Substitutions in a minibinder against an Acinetobacter tetratricopeptide repeat protein

A tyrosine sits amid leucines and charged side chains on a helical face of the target, a tetratricopeptide repeat protein from Acinetobacter. A 67-residue minibinder meets this face with its second, third and fourth helices. All structures here are computed, and each outcome is inferred from how a model scores the interface, with nothing measured.

Target, possibly one domain of the protein: MNLKEAKEIFEQAIEANRNDNIDKAIELFSQIGKTSNEMKEIYAKAQLNLGNLLSDLKRFSEAEQAYKNVLRADRVESYASAQFNLG

Starting binder: SEAIEIILSKIEDPEEREEFYKFVGMLDEVDKHRPPDKPTSLKEEVLERLAEAAKQNPEGFFFQFFN

Predicted structure:
């Protein structure tokens, strides 16, 4: 996914949220990954919005993880690699 | 906190300020549901990150994160 595609998905997620399609908004925000240095800001933005939606739904454990991802947005690595890397 | 003051100093629109206060409340709720006696506050860490963004891009940071 490139930055242009990520921006399009982000706008669709915002629109879904405004239309009260919350499950769709969550799905769309979750598709935006931290795949490159140029993606760092849109990833952080997506995870912040995701955390807010999850908090509104009282899904606090998931919201916590999304907010932690905002803090880690400066690291350019695949999410799967981060989970698999032992150190 | 200092992070909240920095962020608020960059938000002039009352609706955006209200949205920010709502966000702070959401962070409070998440922190309340973490195990007690944790060494760090997720709220404070997230707000520090956001305050840094507000210093770097004061005119556009709100739309970058909340729009």
């Amino acid at each position: 996914m490139n930055l242009k595609e990520a921006k399009e998905i982000f706008e669709q997620a915002i629109e879904a949220n405004r239309n009260d399609n919350i499950d769709k908004a969550i799905e769309l925000f979750s598709q935006i990954g931290k795949t490159s240095n140029e993606m760092k800001e849109i990833y952080a933005k997506a995870q912040l919005n995701l955390g807010n939606l999850l908090s509104d739904l009282k899904r606090f454990s998931e919201a916590e993880q999304a907010y932690k991802n905002v803090l880690r947005a400066d690291r350019v690595e695949s999410y799967a690699s981060a989970q698999f890397n032992l150190g | 906190s200092e992070a909240i003051e920095i962020i608020l100093s960059k938000i002039e629109d009352p609706e955006e300020r209200e949205e920010f206060y709502k966000f702070v409340g959401m962070l409070d709720e998440v922190d309340k549901h973490r195990p007690p006696d944790k060494p760090t506050s997720l709220k404070e860490e997230v707000l520090e990150r956001l305050a840094e963004a507000a210093k770097q891009n004061p005119e556009g940071f709100f739309f970058q994160f909340f729009n």

The first variant carries M26E and Q64N. In the starting binder, M26 on helix 2 rests against target N52, and Q64 on helix 4 makes a backbone hydrogen bond with target K45. Predicted affinity is far lower, and the model cannot place the binder reliably. A glutamate may be repelled by nearby target D56, though the substitutions are not tested separately.

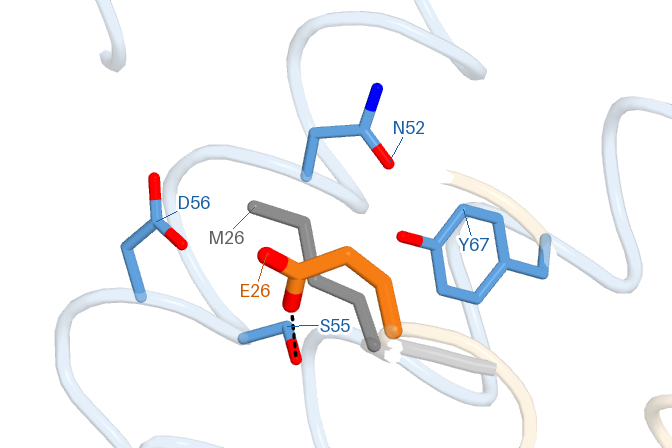
Binder M26E near target N52, S55 and D56, with the old side chain gray, the new one orange and target residues blue. Throughout, dashed lines are the polar contacts of just the one model drawn; the description keeps to bonds found in a majority of the models.

V30K and L42Y alter residues on helices 2 and 3 that both touch target E64 and Y67, with L42 also reaching K68. The variant comes out far behind in the prediction, with no dependable placement. Longer or bulkier side chains may not fit around the target's tyrosine.

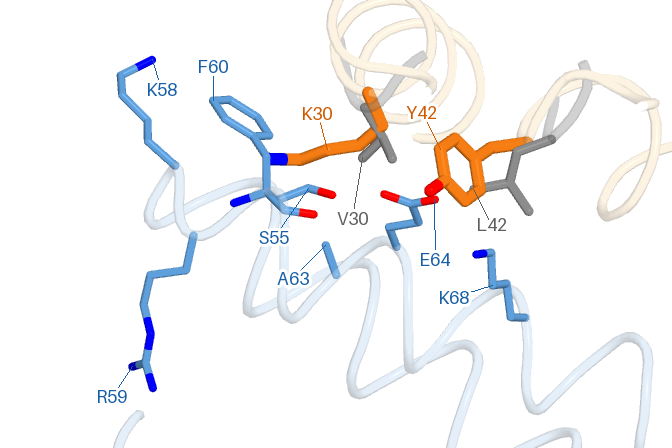
Binder V30K and L42Y with target F60, A63, E64 and K68.

Next come F23Y, E29A and K38A. On helix 2, F23 lies against target L48, N52 and Y67, and E29 against F60, while the binder's loop residue K38 has no stable partner. The score is about level, so the start remains the running best. The binder docks differently, with Y23 hydrogen-bonding to the backbone of target E77 and A29 touching target F84. The tie therefore says little about whether the original site accepts the added hydroxyl.

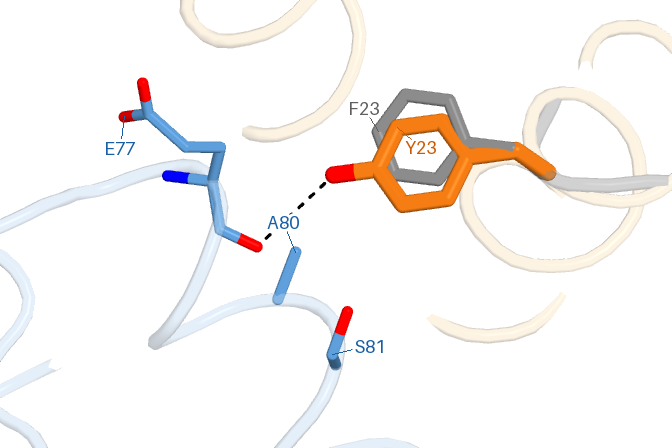
Binder F23Y with target E77, A80 and S81.

F23M, E29D and L42F change side chains that meet target L48, F60 and Y67, respectively. This variant is far inferior by the score, and its position is uncertain. Losing the ring at 23 or crowding at 42 could be responsible.

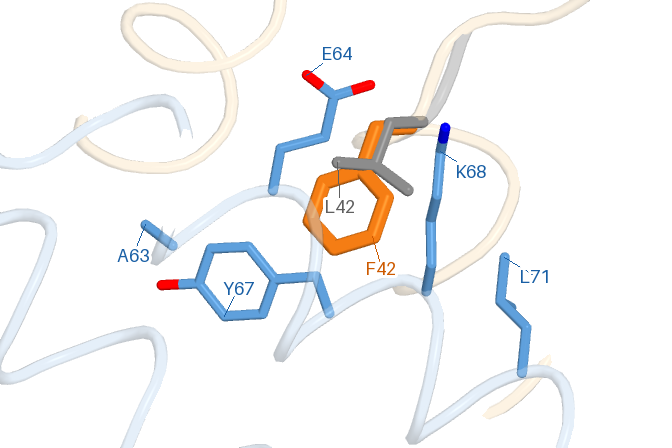
Binder L42F beside target E64, Y67 and K68.

L42S, E45S and F65R span helices 3 and 4. L42 covers target Y67, E45 leans on target L71, and F65 contacts target K45 and L48, with a backbone hydrogen bond to N49. By the model, binding is much less likely, and no clear arrangement emerges. Giving up hydrophobic side chains on both helices is a plausible cause.

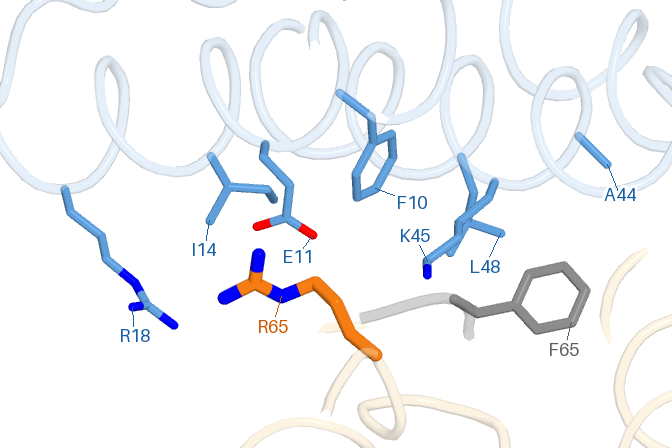
Binder F65R among target I14, K45 and L48.

F23N replaces the ring lying between target L48 and Y67, while N67W enlarges the binder's terminal residue, which only grazes target I14 and R18. Predicted affinity is much lower, with the docking unresolved. A small polar amide probably covers that surface poorly, although the tryptophan may contribute.

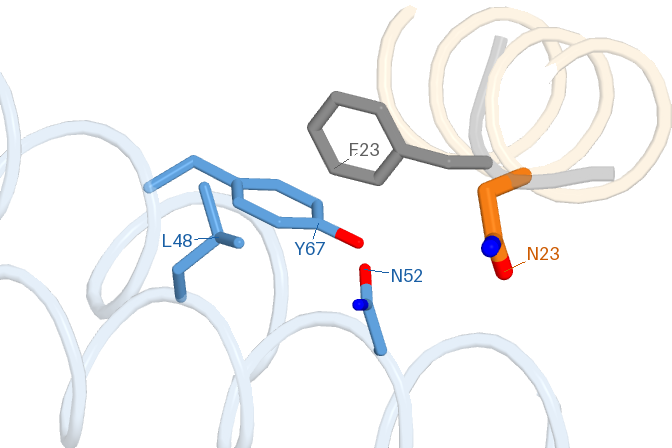
Binder F23N facing target L48, N52 and Y67.

Another variant combines H33W, R34N and L42Q. H33 on helix 2 touches target F60, loop residue R34 forms a salt bridge with target E64 close to K68, and L42 sits against target Y67. It comes out behind in the prediction and lacks a trustworthy pose. Removing the bridging charge and a nonpolar contact may both matter.

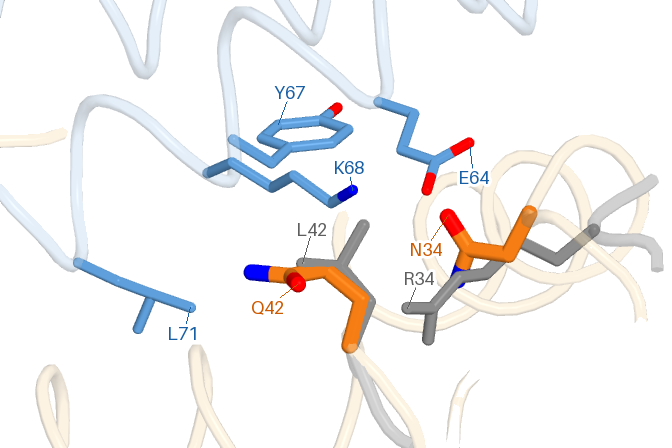
Binder R34N and L42Q near target E64, Y67 and K68.

K38S in the loop and A53K on helix 3 change residues with no lasting target contact. Predicted affinity is essentially unchanged, and neither is kept. In a different docking, K53 pairs with target E77 but also approaches target R75, so attraction and repulsion may offset each other.

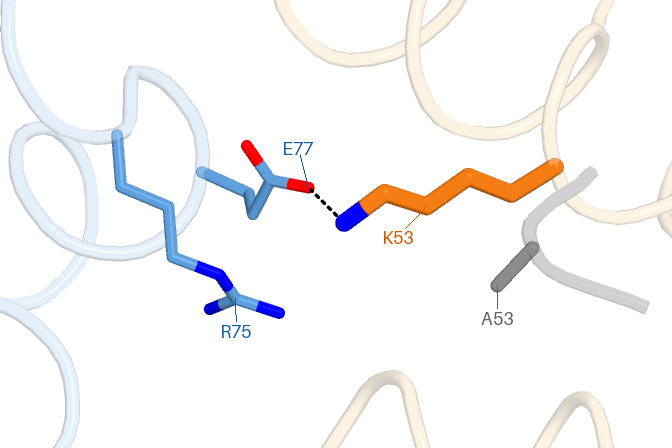
Binder A53K with target R75 and E77.

E29W and H33Y change the residues flanking target F60, and R49H replaces a helix 3 arginine that bridges to target D74. The result is far inferior by the score, without a settled binding mode. Large rings may crowd F60, and a mostly neutral histidine is unlikely to preserve the salt bridge.

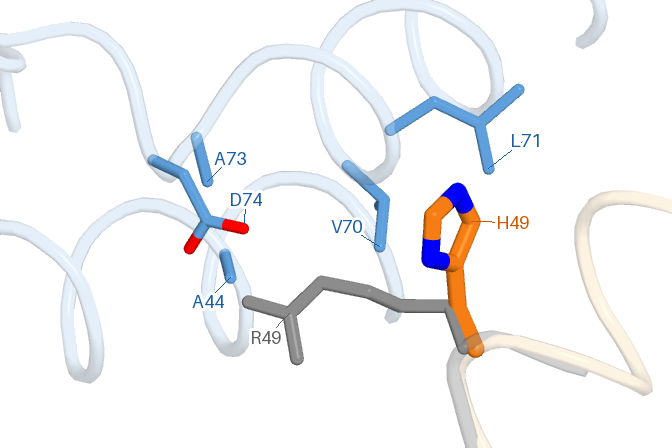
Binder R49H near target L71 and D74.

M26E returns at the contact with target N52, now alongside K43A, at a helix 3 position with no regular partner. The variant falls far behind in the prediction and cannot be placed with confidence. Both variants containing E26 fare badly, which strengthens the suspicion that an acid is unwelcome near target D56.

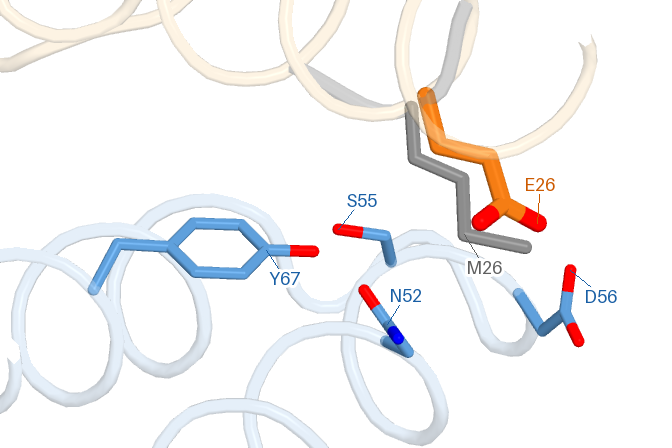
Binder M26E beside target N52, S55 and D56.

F23E and E45V alter the ring on target L48 and Y67 and the glutamate on target L71. The model finds binding far less likely and offers no reliable complex. Burying a charge in place of phenylalanine is probably costly, consistent with the losses whenever a variant lacks a ring at 23.

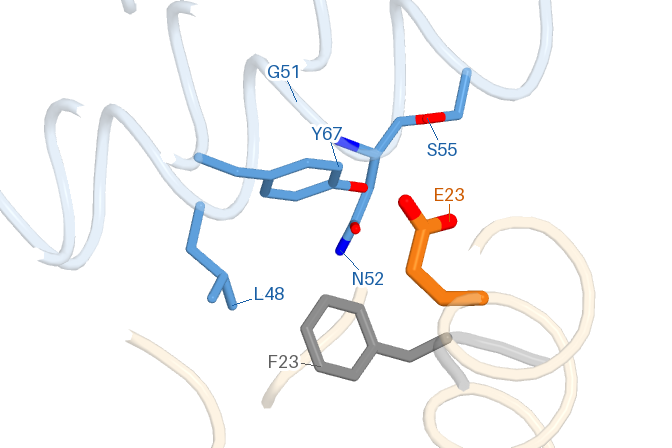
Binder F23E with target L48, N52 and Y67.

E15K and M26Y both lie on helix 2, where E15 has no persistent contact and M26 touches target N52. Predicted affinity is higher, and this variant becomes the running best. Y26 spreads across target N52, S55 and D56 and hydrogen-bonds to D56. Binder K15 stays unengaged, so the tyrosine is the likelier contributor, though it is not tested alone.

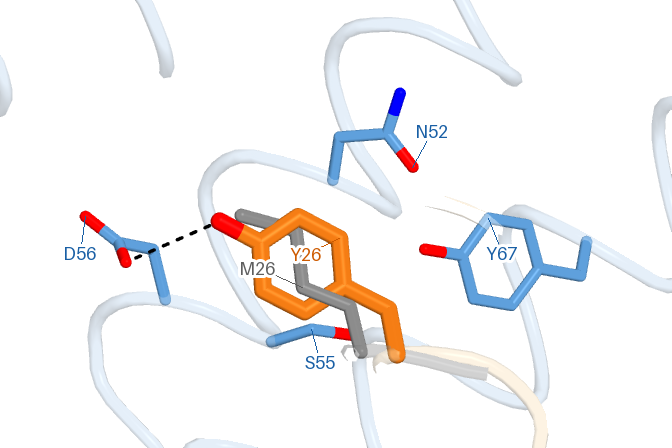
Binder M26Y against target N52, S55 and D56.

On that background, Y26H changes the partner of target D56, and H33M changes a contact with target F60. The two designs are about even by the score, and the running best stays. H26 preserves the hydrogen bond, M33 touches target F60 and S61, and binder K22 gains a salt bridge to D56. Either ring seems able to serve as a donor to the aspartate.

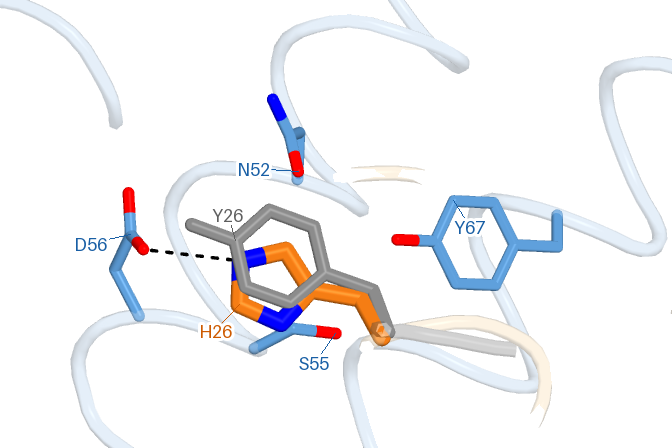
Binder Y26H against target N52, S55 and D56.

L27S and E29W replace helix 2 residues that rest on target Y67 and F60, respectively. Predicted affinity drops sharply, leaving the binder's placement in doubt. Serine may leave the tyrosine uncovered, while W29, also present in an earlier large loss, may be too bulky.

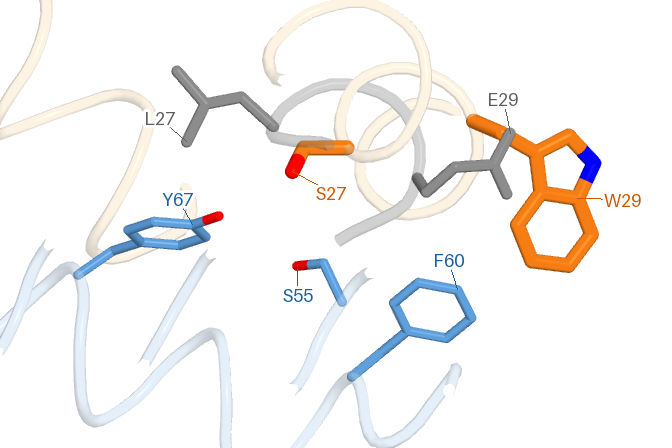
Binder L27S and E29W with target F60 and Y67.

R34D reverses the charge paired with target E64, and L42F enlarges the leucine on target E64 and Y67. The variant is far inferior by the score. The binder relocates, leaving D34 without a steady partner and F42 against target R72, V76, Y79 and A80. Repulsion from E64 and crowding near Y67 could each disfavor the original arrangement.

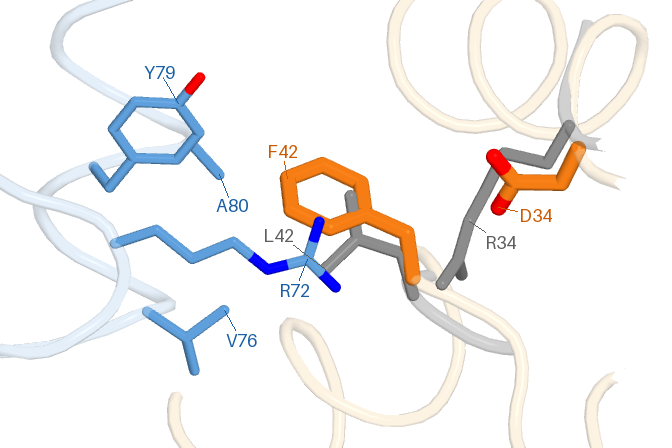
Binder R34D and L42F with target R72, V76, Y79 and A80.

Y26R replaces the hydrogen-bond donor to target D56, and Q64F replaces a glutamine that now only brushes target K45. This pair comes out ahead in the prediction and is carried forward. R26 forms a salt bridge with D56, while F64 settles among target A44, K45, L48 and V70. The binder shifts, and its R49 gains a hydrogen bond to the backbone of target L71. Both charge pairing and added nonpolar burial may help.

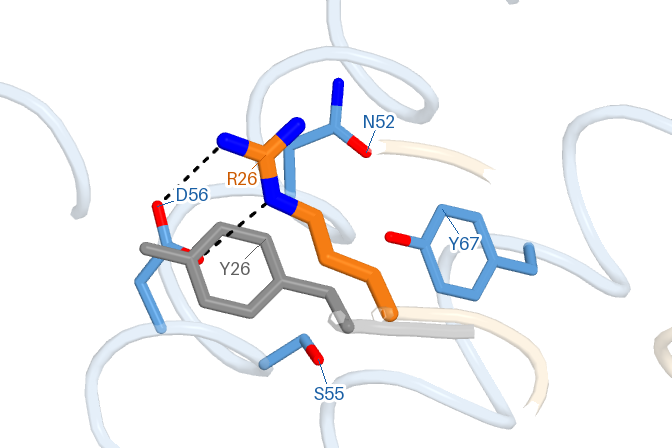
Binder Y26R beside target N52, S55 and D56.

H33M, R49V and A53R follow. H33 touches target F60, R49 contacts target L71 and bonds to its backbone, and A53 has no consistent partner. The variant is superior by the score and becomes the running best. M33 stays on F60, V49 meets target L71 and D74, and R53 forms salt bridges with target E41 and D74. Since H33M appeared earlier in a tie, the helix 3 substitutions seem the likelier source of the gain.

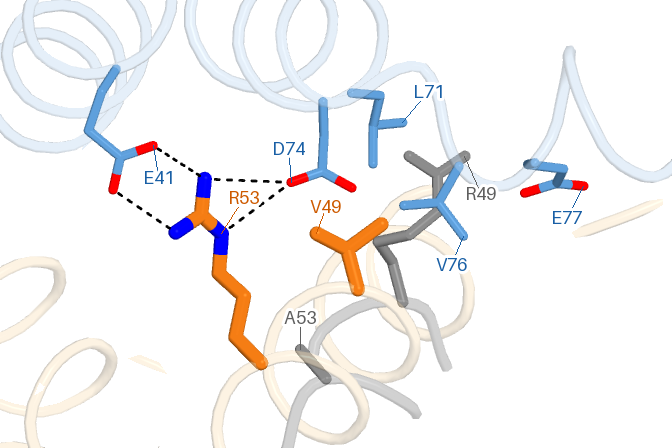
Binder R49V and A53R near target E41, L71 and D74.

G60E and F64R sit on helix 4, where G60 has no stable contact and F64 lies on target A44, K45 and L48. By the model, this variant is much less likely to bind. It docks differently, with R64 only skimming K45 and E60 unengaged. Arginine probably suits a nonpolar patch beside a lysine poorly, though replacing the glycine could also disturb the binder.

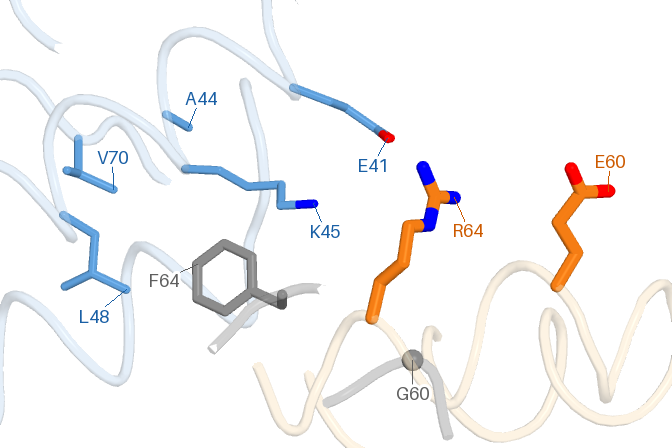
Binder G60E and F64R with target A44, K45 and L48.

The best design overall carries E15K, M26R, H33M, R49V, A53R and Q64F relative to the start. Its predicted affinity is far higher, and its interface is modelled with confidence.

Final binder: SEAIEIILSKIEDPKEREEFYKFVGRLDEVDKMRPPDKPTSLKEEVLEVLAERAKQNPEGFFFFFFN

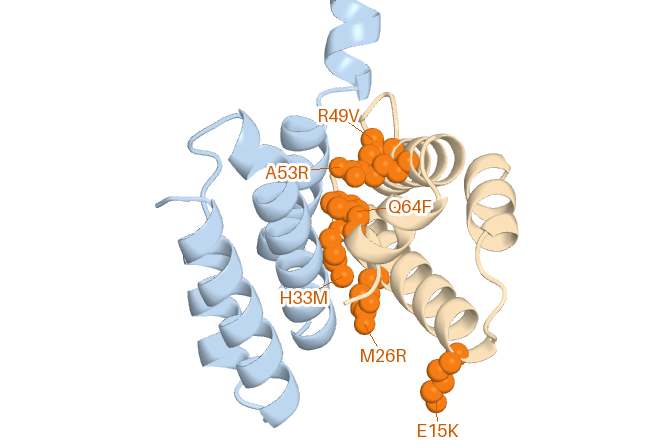
The final complex, with the target pale blue, the binder pale orange and side chains that differ from the start as orange spheres.

The predictions favor a binder that covers target L48, Y67 and L71 with fitted hydrophobic side chains: phenylalanine at 23, 64 and 65, leucine at 27 and 42, and valine at 30, 46 and 49. Around this core they favor partners for the target's acids, with arginine or another hydrogen-bond donor at 26 for D56, arginine at 34 for E64, and arginine at 53 for E41 and D74. Beside target F60, binder E29 and either methionine or histidine at 33 are accepted.

Because the substitutions come in groups, each single-position preference is an inference. With that caution, the predictions argue against acids at binder positions 23, 26 and 34, losing the ring at 23, polar replacements at 27, 30 and 42, tryptophan at 29, aromatic bulk at 42, and arginine at 64 or 65.